The binder covers a patch near the C-terminal end of a putative bacterial colanic acid biosynthesis acetyltransferase. This surface is made of strands and adjoining loops, and it mixes hydrophobic side chains with basic ones. The binder is a nanobody (VHH), numbered sequentially along its chain rather than by an antibody scheme. All structures and outcomes described here are computed, and none has been tested by experiment.

Target sequence: MSSKACLGPRVNCYCIAPVVLGERVVVSQGVHLCTGSHNYNSITFSLYAKPITIESDAWICSEAFVGPGVSVGEGTVIGARAVVIRSQPRWMVCAGNPARPLKARIHPKAVDSHSGDTQI

Starting nanobody: QVQLVESGGGLVQAGGSLRLSCAASGSTSSIYARGWYRQAPGKQRDFLAVIFSDGRTSYADSVKGRFTISRDNAKNTAYLQMNSLKVEDTAVYYCAAQLINDDYFSYWGQGTQVTVSS

Folding the sequences together gives this model.
Amino acid sequence: MSSKACLGPRVNCYCIAPVVLGERVVVSQGVHLCTGSHNYNSITFSLYAKPITIESDAWICSEAFVGPGVSVGEGTVIGARAVVIRSQPRWMVCAGNPARPLKARIHPKAVDSHSGDTQI
Amino acid sequence: QVQLVESGGGLVQAGGSLRLSCAASGSTSSIYARGWYRQAPGKQRDFLAVIFSDGRTSYADSVKGRFTISRDNAKNTAYLQMNSLKVEDTAVYYCAAQLINDDYFSYWGQGTQVTVSS
Repeated sequence: MSSKACLGPRVNCYCIAPVVLGERVVVSQGVHLCTGSHNYNSITFSLYAKPITIESDAWICSEAFVGPGVSVGEGTVIGARAVVIRSQPRWMVCAGNPARPLKARIHPKAVDSHSGDTQI
Repeated sequence: QVQLVESGGGLVQAGGSLRLSCAASGSTSSIYARGWYRQAPGKQRDFLAVIFSDGRTSYADSVKGRFTISRDNAKNTAYLQMNSLKVEDTAVYYCAAQLINDDYFSYWGQGTQVTVSS
């Protein structure tokens, strides 16, 4: 888990492959980060694992599921109870089952040491 | 009030390229994001790409590497360069704008047909 991430209560991480969280990532309560599944096209129903990457400034809202091999783009919000089985673009609001980009995220200014700065 | 007009659609062979344009008029300084979507018959409207007022871009995985969104601020126009087109890219393509005070894309063009033949 990368530095400066914030995890809510009861986040479940099935981490048989890496889960990489960027800076200022928020993972809200009840989120399931699942790096593993089974190949149902295999006669042995074999286990596979693919890493999850949640890029900086992304927000994974309550009780969402993030599946194997998914990248959540920088600054993207994943809506509550979304089922994210494919990678999502950056700076969008994505929701649903399966999750899809719905609208551009309004992020007028990232929080930093200059928050509220009024440049002329 | 923003008005959007798409152009550049048409028939193209698989593997070919096409460039779509979306001219904006009205209160264009209020635009925070300009996006491209498409809709094939019987399917939901799919997100393709967005360009933000600060120049950042974002792409759906399905088109990353083949499509490029860009803009010309002097002409108030956004572009979608589509390369390596596939039959599956056949759809009506819409441009959209989201204003700085909106929570969603409020302004849409009428759409332009893109047909990719094999």

In the starting model, the nanobody's framework meets the target's Pro89, Met92, Arg100 and Pro101. CDR2 lies over the target's Arg90, Trp91 and Ala104, while CDR1 and CDR3 follow its Lys103 to Ile106 stretch. Every swap is in the binder, and each mutant is made from the running best and compared with it.

Asp103→Trp, in CDR3, gives a poorer predicted binder. The aspartate's backbone hydrogen-bonds to the target's Lys103, whereas the mutant cannot be placed on the target with confidence. A large, neutral indole may be a poor substitute for a small acid beside a lysine. The starting design remains the running best.

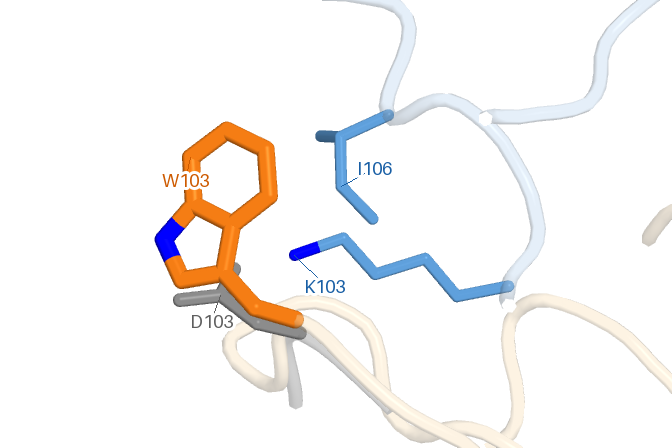
Asp103→Trp near the target's Lys103 and Ile106, with the old side chain in gray, the new one in orange and target residues in blue. Dashes in these pictures mark polar contacts in a single prediction; the text goes by what most predictions agree on, which may be fewer bonds.

Thr57→Tyr, in CDR2, leaves predicted binding about the same and is not kept. Both residues hydrogen-bond to the target's Arg90 through their backbone, which probably explains why the side chain matters little. The binder's Val50 gains a contact with the target's Met92, to no evident benefit.

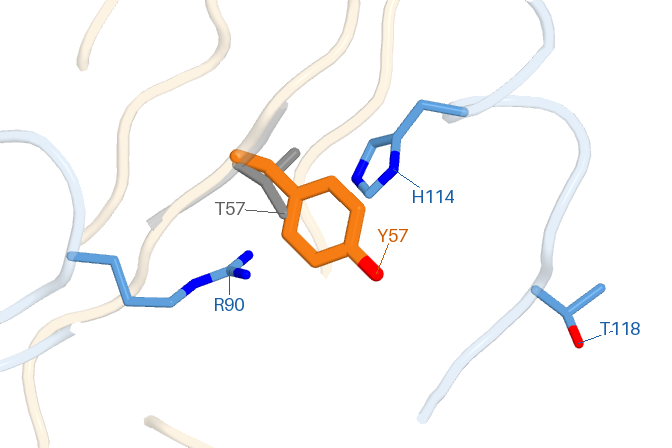
Thr57→Tyr with the target's Arg90, His114 and Thr118, the old binder laid onto the new pose.

Arg56→Ser, also in CDR2, is disfavored by the calculation. The arginine rests against the target's Trp91, where its long chain and flat, charged tip suit an aromatic ring. Serine is probably too short to do likewise, and the mutant's pose is uncertain.

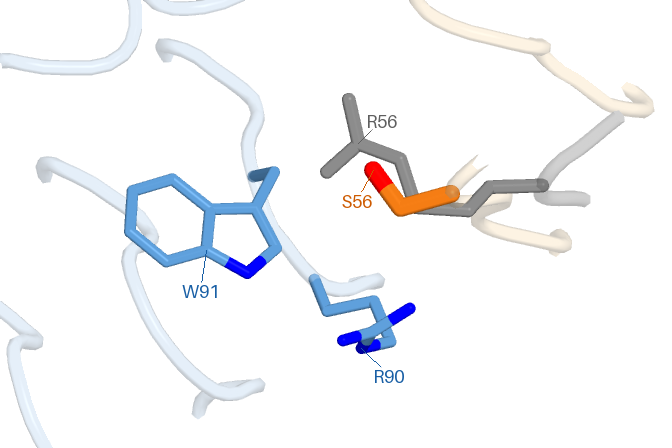
Arg56→Ser beside the target's Arg90 and Trp91.

Tyr32→Pro, in CDR1, is predicted to stabilize the complex greatly. The tyrosine hydrogen-bonds to the backbone of the target's Arg105 and lies against Ile106. Proline gives up that bond but keeps the Ile106 contact, and the binder's Gln98 now reaches Ile106 too. The compact ring may fit this hydrophobic side chain more closely, or may stiffen CDR1 in a useful shape. This mutant becomes the running best.

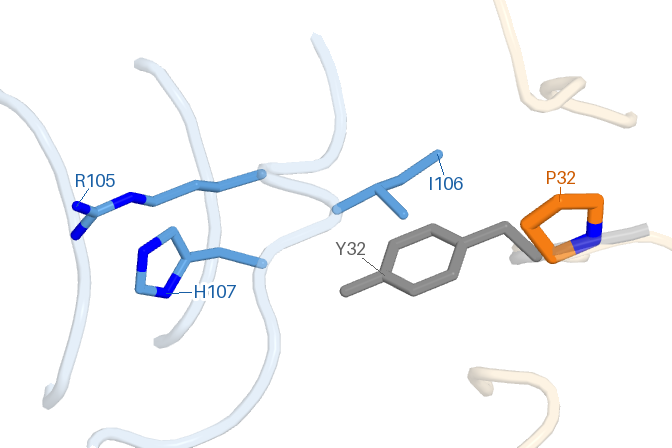
Tyr32→Pro with the target's Arg105, Ile106 and His107.

Gln98→Lys, in CDR3, makes a far poorer predicted binder. Lysine still touches the target's Ala104 and Ile106, but the glutamine's hydrogen bond to the Ala104 backbone is gone. A neutral amide seems well matched to this exposed stretch of main chain, and an added positive charge near the target's Lys103 may be a further cost.

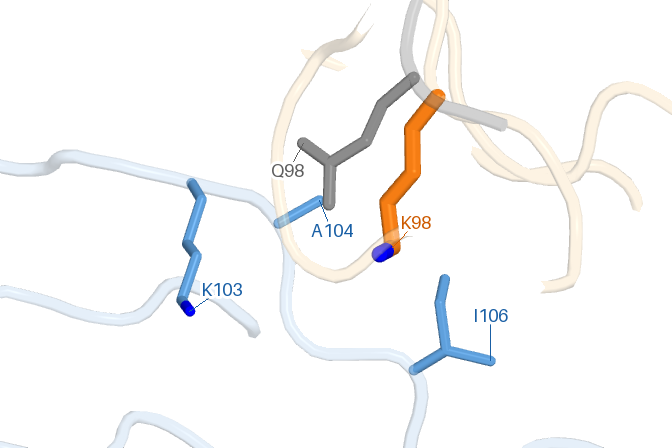
Gln98→Lys among the target's Lys103, Ala104 and Ile106.

Asp103→Asn is predicted to destabilize the complex. In the running best, the aspartate forms a salt bridge with the target's Lys103, a residue that asparagine only grazes. The binder's Gln44 also loses contact with the target's Arg100. Because asparagine keeps the shape and removes the charge, the result suggests that the acid is what matters, in line with the earlier tryptophan.

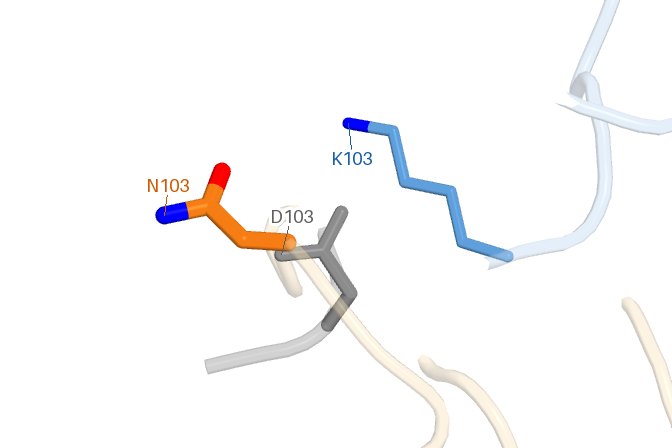
Asp103→Asn opposite the target's Lys103.

Phe52→Tyr, in CDR2, is strongly disfavored by the calculation. The phenyl ring sits against the target's Trp91 and Ala104, and adding just a hydroxyl leaves the model without a reliable binding arrangement. This largely nonpolar site may offer the hydroxyl neither room nor a partner.

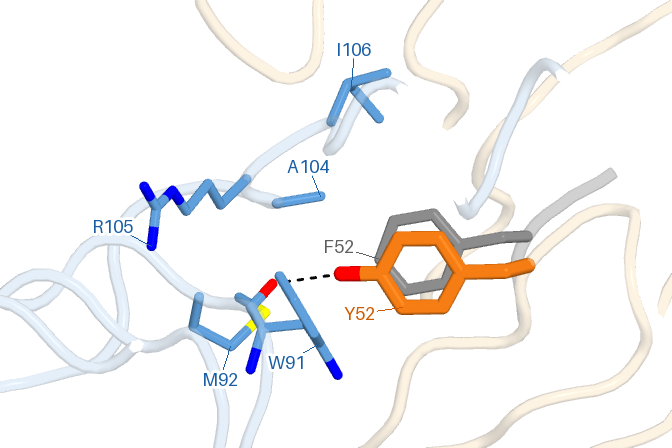
Phe52→Tyr with the target's Trp91, Met92, Ala104, Arg105 and Ile106.

Gln98→Ile is a much poorer predicted binder than the running best. Isoleucine stays against the target's Ala104 but loses both the hydrogen bond to its backbone and the contact with Ile106. A contact gained between the binder's Tyr104 and the target's Lys103 does not compensate. The missing hydrogen bond is common to the charged and the hydrophobic replacement, making it the likeliest cause of both results.

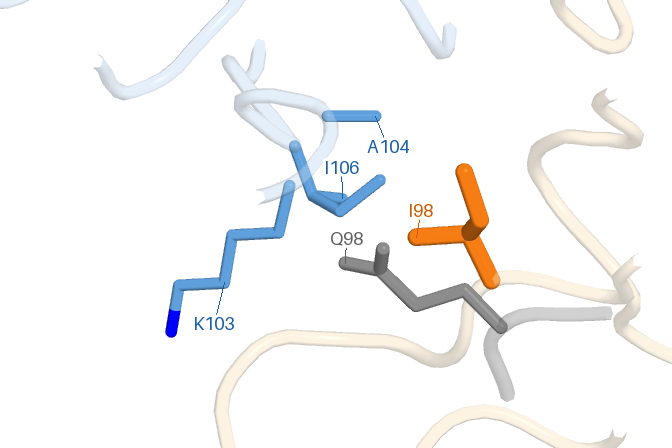
Gln98→Ile near the target's Lys103, Ala104 and Ile106.

Arg56→Ser, now on the Pro32 background, is predicted to destabilize the complex severely. Here the arginine lies against the target's Lys109, while serine makes only a glancing contact with Arg90. The binder's Val50 picks up the target's Met92, but its Gln98 lets go of Ile106. The arginine's partner differs between backgrounds, so its reach may count for more than any single pairing.

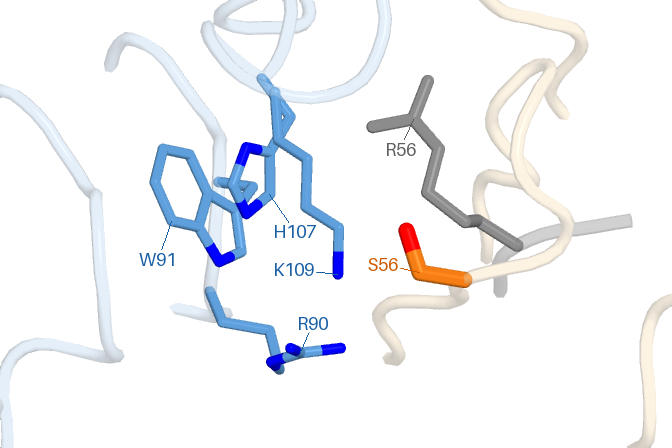
Arg56→Ser with the target's Arg90, Trp91, His107 and Lys109.

Ala33→Thr, in CDR1, yields a far poorer predicted binder. The alanine is just within reach of the target's Ala104 and Ile106, and with threonine no dependable pose emerges. A branched, more polar side chain may crowd a spot that has space for little more than a methyl group.

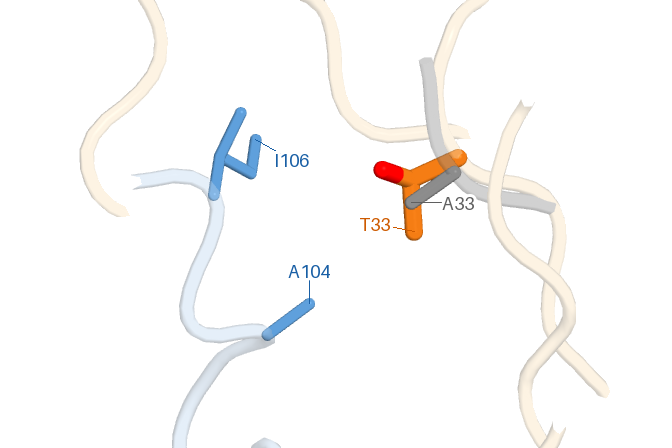
Ala33→Thr facing the target's Ala104 and Ile106.

Ile100→Asn, in CDR3, is favored by the calculation. The isoleucine has no lasting contact with the target, and the asparagine merely brushes its Ile106, so the main changes lie elsewhere. The binder's Asn101 gains hydrogen bonds from its own backbone to the target's Lys103 and from its side chain to the Ile106 backbone. The binder's Ala33 also settles onto Ile106, although Gln44 leaves the target's Arg100. The swap plausibly helps CDR3 adopt a better-fitting shape, and it joins Pro32 in the running best.

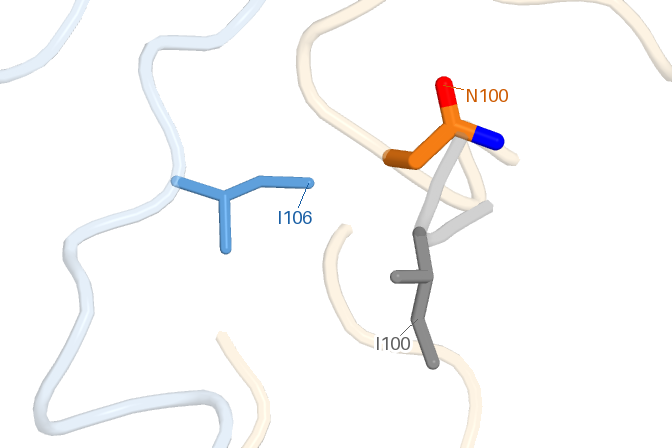
Ile100→Asn near the target's Ile106, the old binder laid onto the new pose.

Arg56→Tyr is heavily disfavored by the calculation. In this background the arginine contacts the target's Trp91 and His107, but the tyrosine mutant finds no well-defined placement. Size alone is evidently not enough, even beside aromatic partners. Tyrosine and serine both lack the arginine's long, flexible chain and positive charge, and either feature could be important.

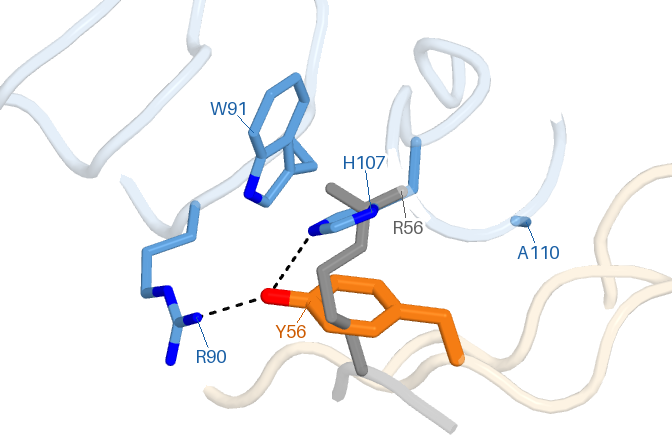
Arg56→Tyr with the target's Arg90, Trp91, His107 and Ala110.

Thr57→Ile has essentially no effect on predicted binding and is set aside. The backbone hydrogen bond to the target's Arg90 persists, and the binder's Gln44 regains the target's Arg100. As with tyrosine, the position seems to contribute through its main chain.

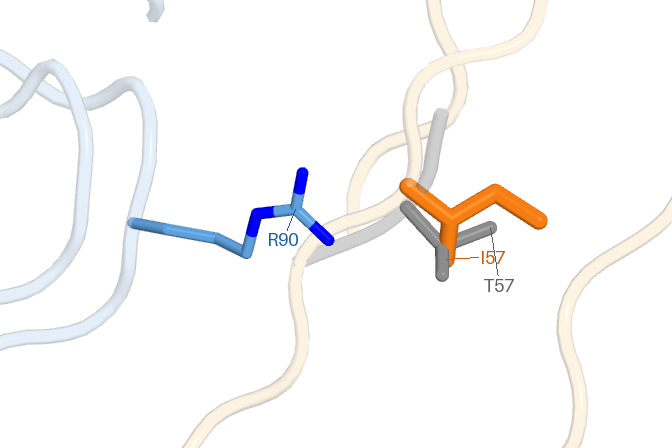
Thr57→Ile beside the target's Arg90.

Asn101→Phe + Phe105→Trp, both in CDR3, give a poorer predicted binder. Phe101 keeps the asparagine's contact with the target's Ile106 but loses the hydrogen bonds to Lys103 and the Ile106 backbone. Trp105 retains the old ring's contacts with the target's Lys103 and Ala104 and adds a hydrogen bond to the Leu102 backbone, while the binder's Val50 gains Met92. The lost Asn101 bonds are a plausible cause, though neither swap is tested alone.

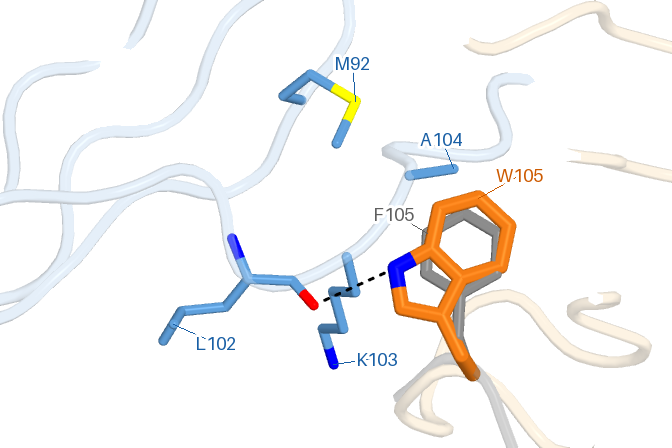
Phe105→Trp with the target's Met92, Leu102, Lys103 and Ala104, the old binder laid onto the new pose.

Val50→Ser + Phe52→Thr, both in CDR2, are predicted to destabilize the complex greatly. Position 50 is a marginal contact of the target's Met92 either way. Phe52, however, spans the target's Trp91, Ala104, Arg105 and Ile106, whereas threonine scarcely reaches Ala104 and Ile106. The binder's Pro32 and Ala33 also lose Ile106, and Gln98 no longer packs against Ala104. New contacts arise, from the binder's Tyr37, Ser58 and Phe105 to the target's Pro101, Met92 and Leu102 respectively, but do not offset this. Loss of the ring is the likely problem, although the serine may share the blame.

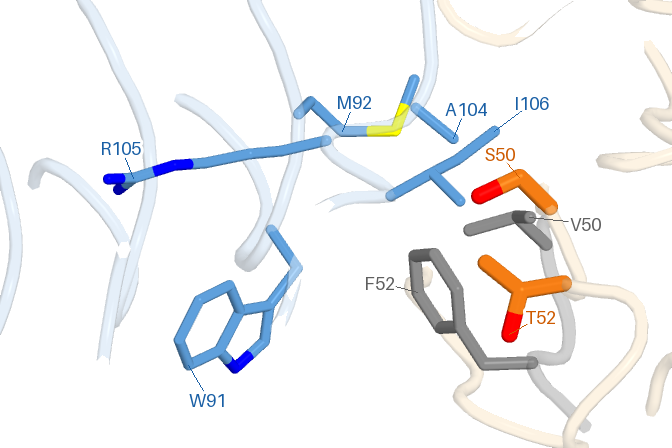
Val50→Ser + Phe52→Thr with the target's Trp91, Met92, Ala104, Arg105 and Ile106.

Arg56→Lys + Tyr104→Arg, in CDR2 and CDR3, make a better predicted binder. Lys56 gives up the target's Trp91 and His107 and only skims Arg90. Arg104 makes no persistent contact, where the tyrosine lay against the target's Leu102 and Lys103, and the binder's Phe105 loses Lys103 and Ala104. In return, the binder's Asp103 regains its salt bridge with the target's Lys103, and Gln44 returns to Arg100. The salt bridge may help, but the contacts do not fully explain the gain, and neither swap can be credited alone. Lysine does preserve a long, positive side chain at position 56. Both swaps enter the running best.

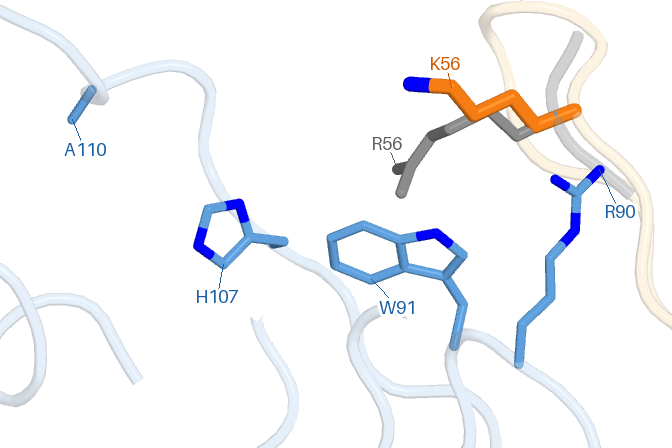
Arg56→Lys with the target's Arg90, Trp91, His107 and Ala110.

Pro32→Leu + Tyr59→Asn, in CDR1 and CDR2, are strongly disfavored by the calculation. Leucine still contacts the target's Ile106, and position 59 stays at the fringe of Pro89, but the binder shifts on the target. Its Ala33 loses Ile106 and its Asp103 loses the salt bridge, while Phe105 regains the target's Lys103. Since tyrosine, proline and leucine all touch Ile106, proline's advantage may lie in its compactness or rigidity, though an effect of Asn59 cannot be excluded.

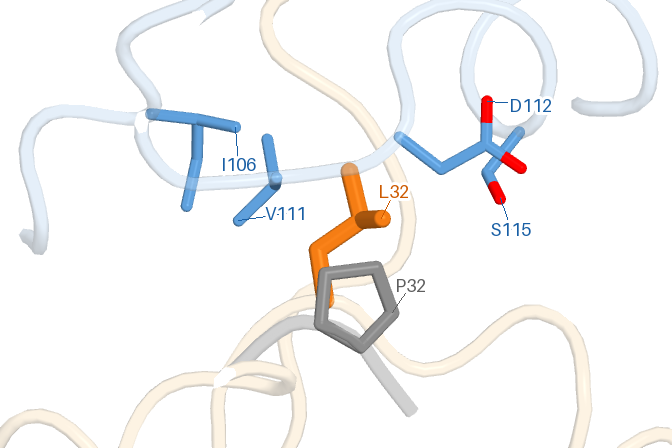
Pro32→Leu with the target's Ile106, Val111, Asp112 and Ser115, the old binder laid onto the new pose.

Ala33→Glu + Val50→Ala, in CDR1 and CDR2, give a much poorer predicted binder. Beforehand, Ala33 sits against the target's Ile106 and Val50 lightly touches Met92 and Ala104. Afterward the pose is too uncertain to assign contacts. A larger, charged side chain pressed toward Ile106 is a likely liability, consistent with the threonine result, but the trimmed valine may also contribute.

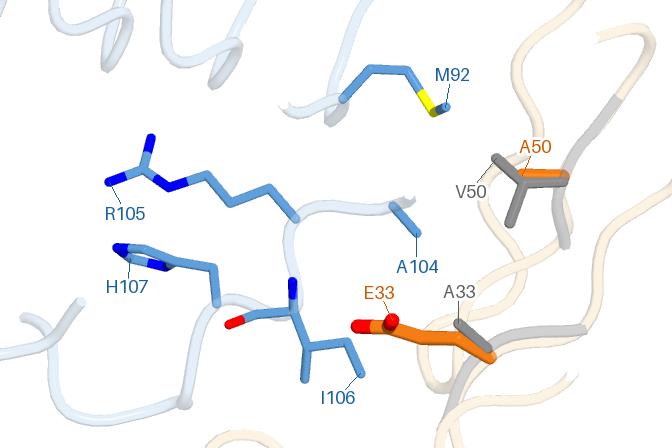
Ala33→Glu + Val50→Ala with the target's Met92, Ala104 and Ile106, the mutant laid onto the earlier design's pose.

The best design overall carries Tyr32→Pro + Arg56→Lys + Ile100→Asn + Tyr104→Arg. It is a far better predicted binder than the starting nanobody, and its interface is modelled with confidence.

Final nanobody: QVQLVESGGGLVQAGGSLRLSCAASGSTSSIPARGWYRQAPGKQRDFLAVIFSDGKTSYADSVKGRFTISRDNAKNTAYLQMNSLKVEDTAVYYCAAQLNNDDRFSYWGQGTQVTVSS

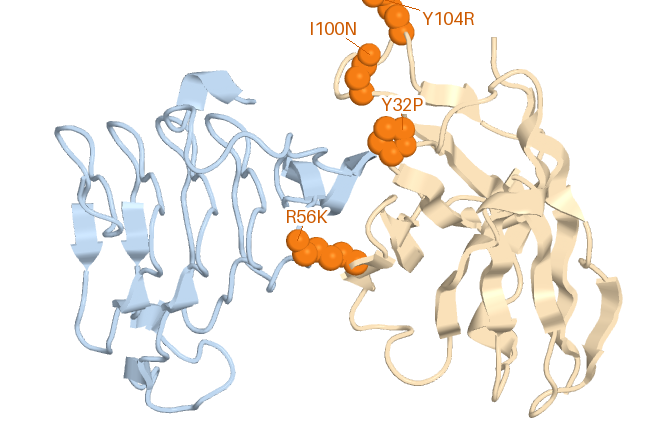
The final complex, with the target in pale blue, the binder in pale orange and the side chains that differ from the start as orange spheres.

Against this target, the predictions favor close nonpolar packing around Trp91, Ala104 and Ile106, flanked by hydrogen bonds to the exposed backbone. The preferred binder has a phenylalanine at position 52 over the target's Trp91 and Ala104, with a compact proline at 32 and an alanine at 33 against Ile106. In CDR3, the predictions favor the amides of Gln98 and Asn101, which bond to the backbone of the target's Ala104 and Ile106, and an acid at 103 to pair with the target's Lys103. Asparagine at 100 appears to help indirectly. Position 56 does best with a long, positive side chain, with lysine supported only in combination with Arg104, while position 57 tolerates varied side chains because its backbone makes the bond.

The rest of the modelled interface is not probed by any swap. The binder's Phe47 covers the target's Pro89, Met92 and Pro101, its Ser58 bonds to the Arg90 backbone, and its Gln44, Arg45 and Asp46 hold Arg100, the aspartate through a salt bridge. The calculations argue against enlarging position 33, adding a hydroxyl to or shrinking the ring at 52, replacing the amide at 98, neutralizing 103, or putting a short or aromatic residue at 56.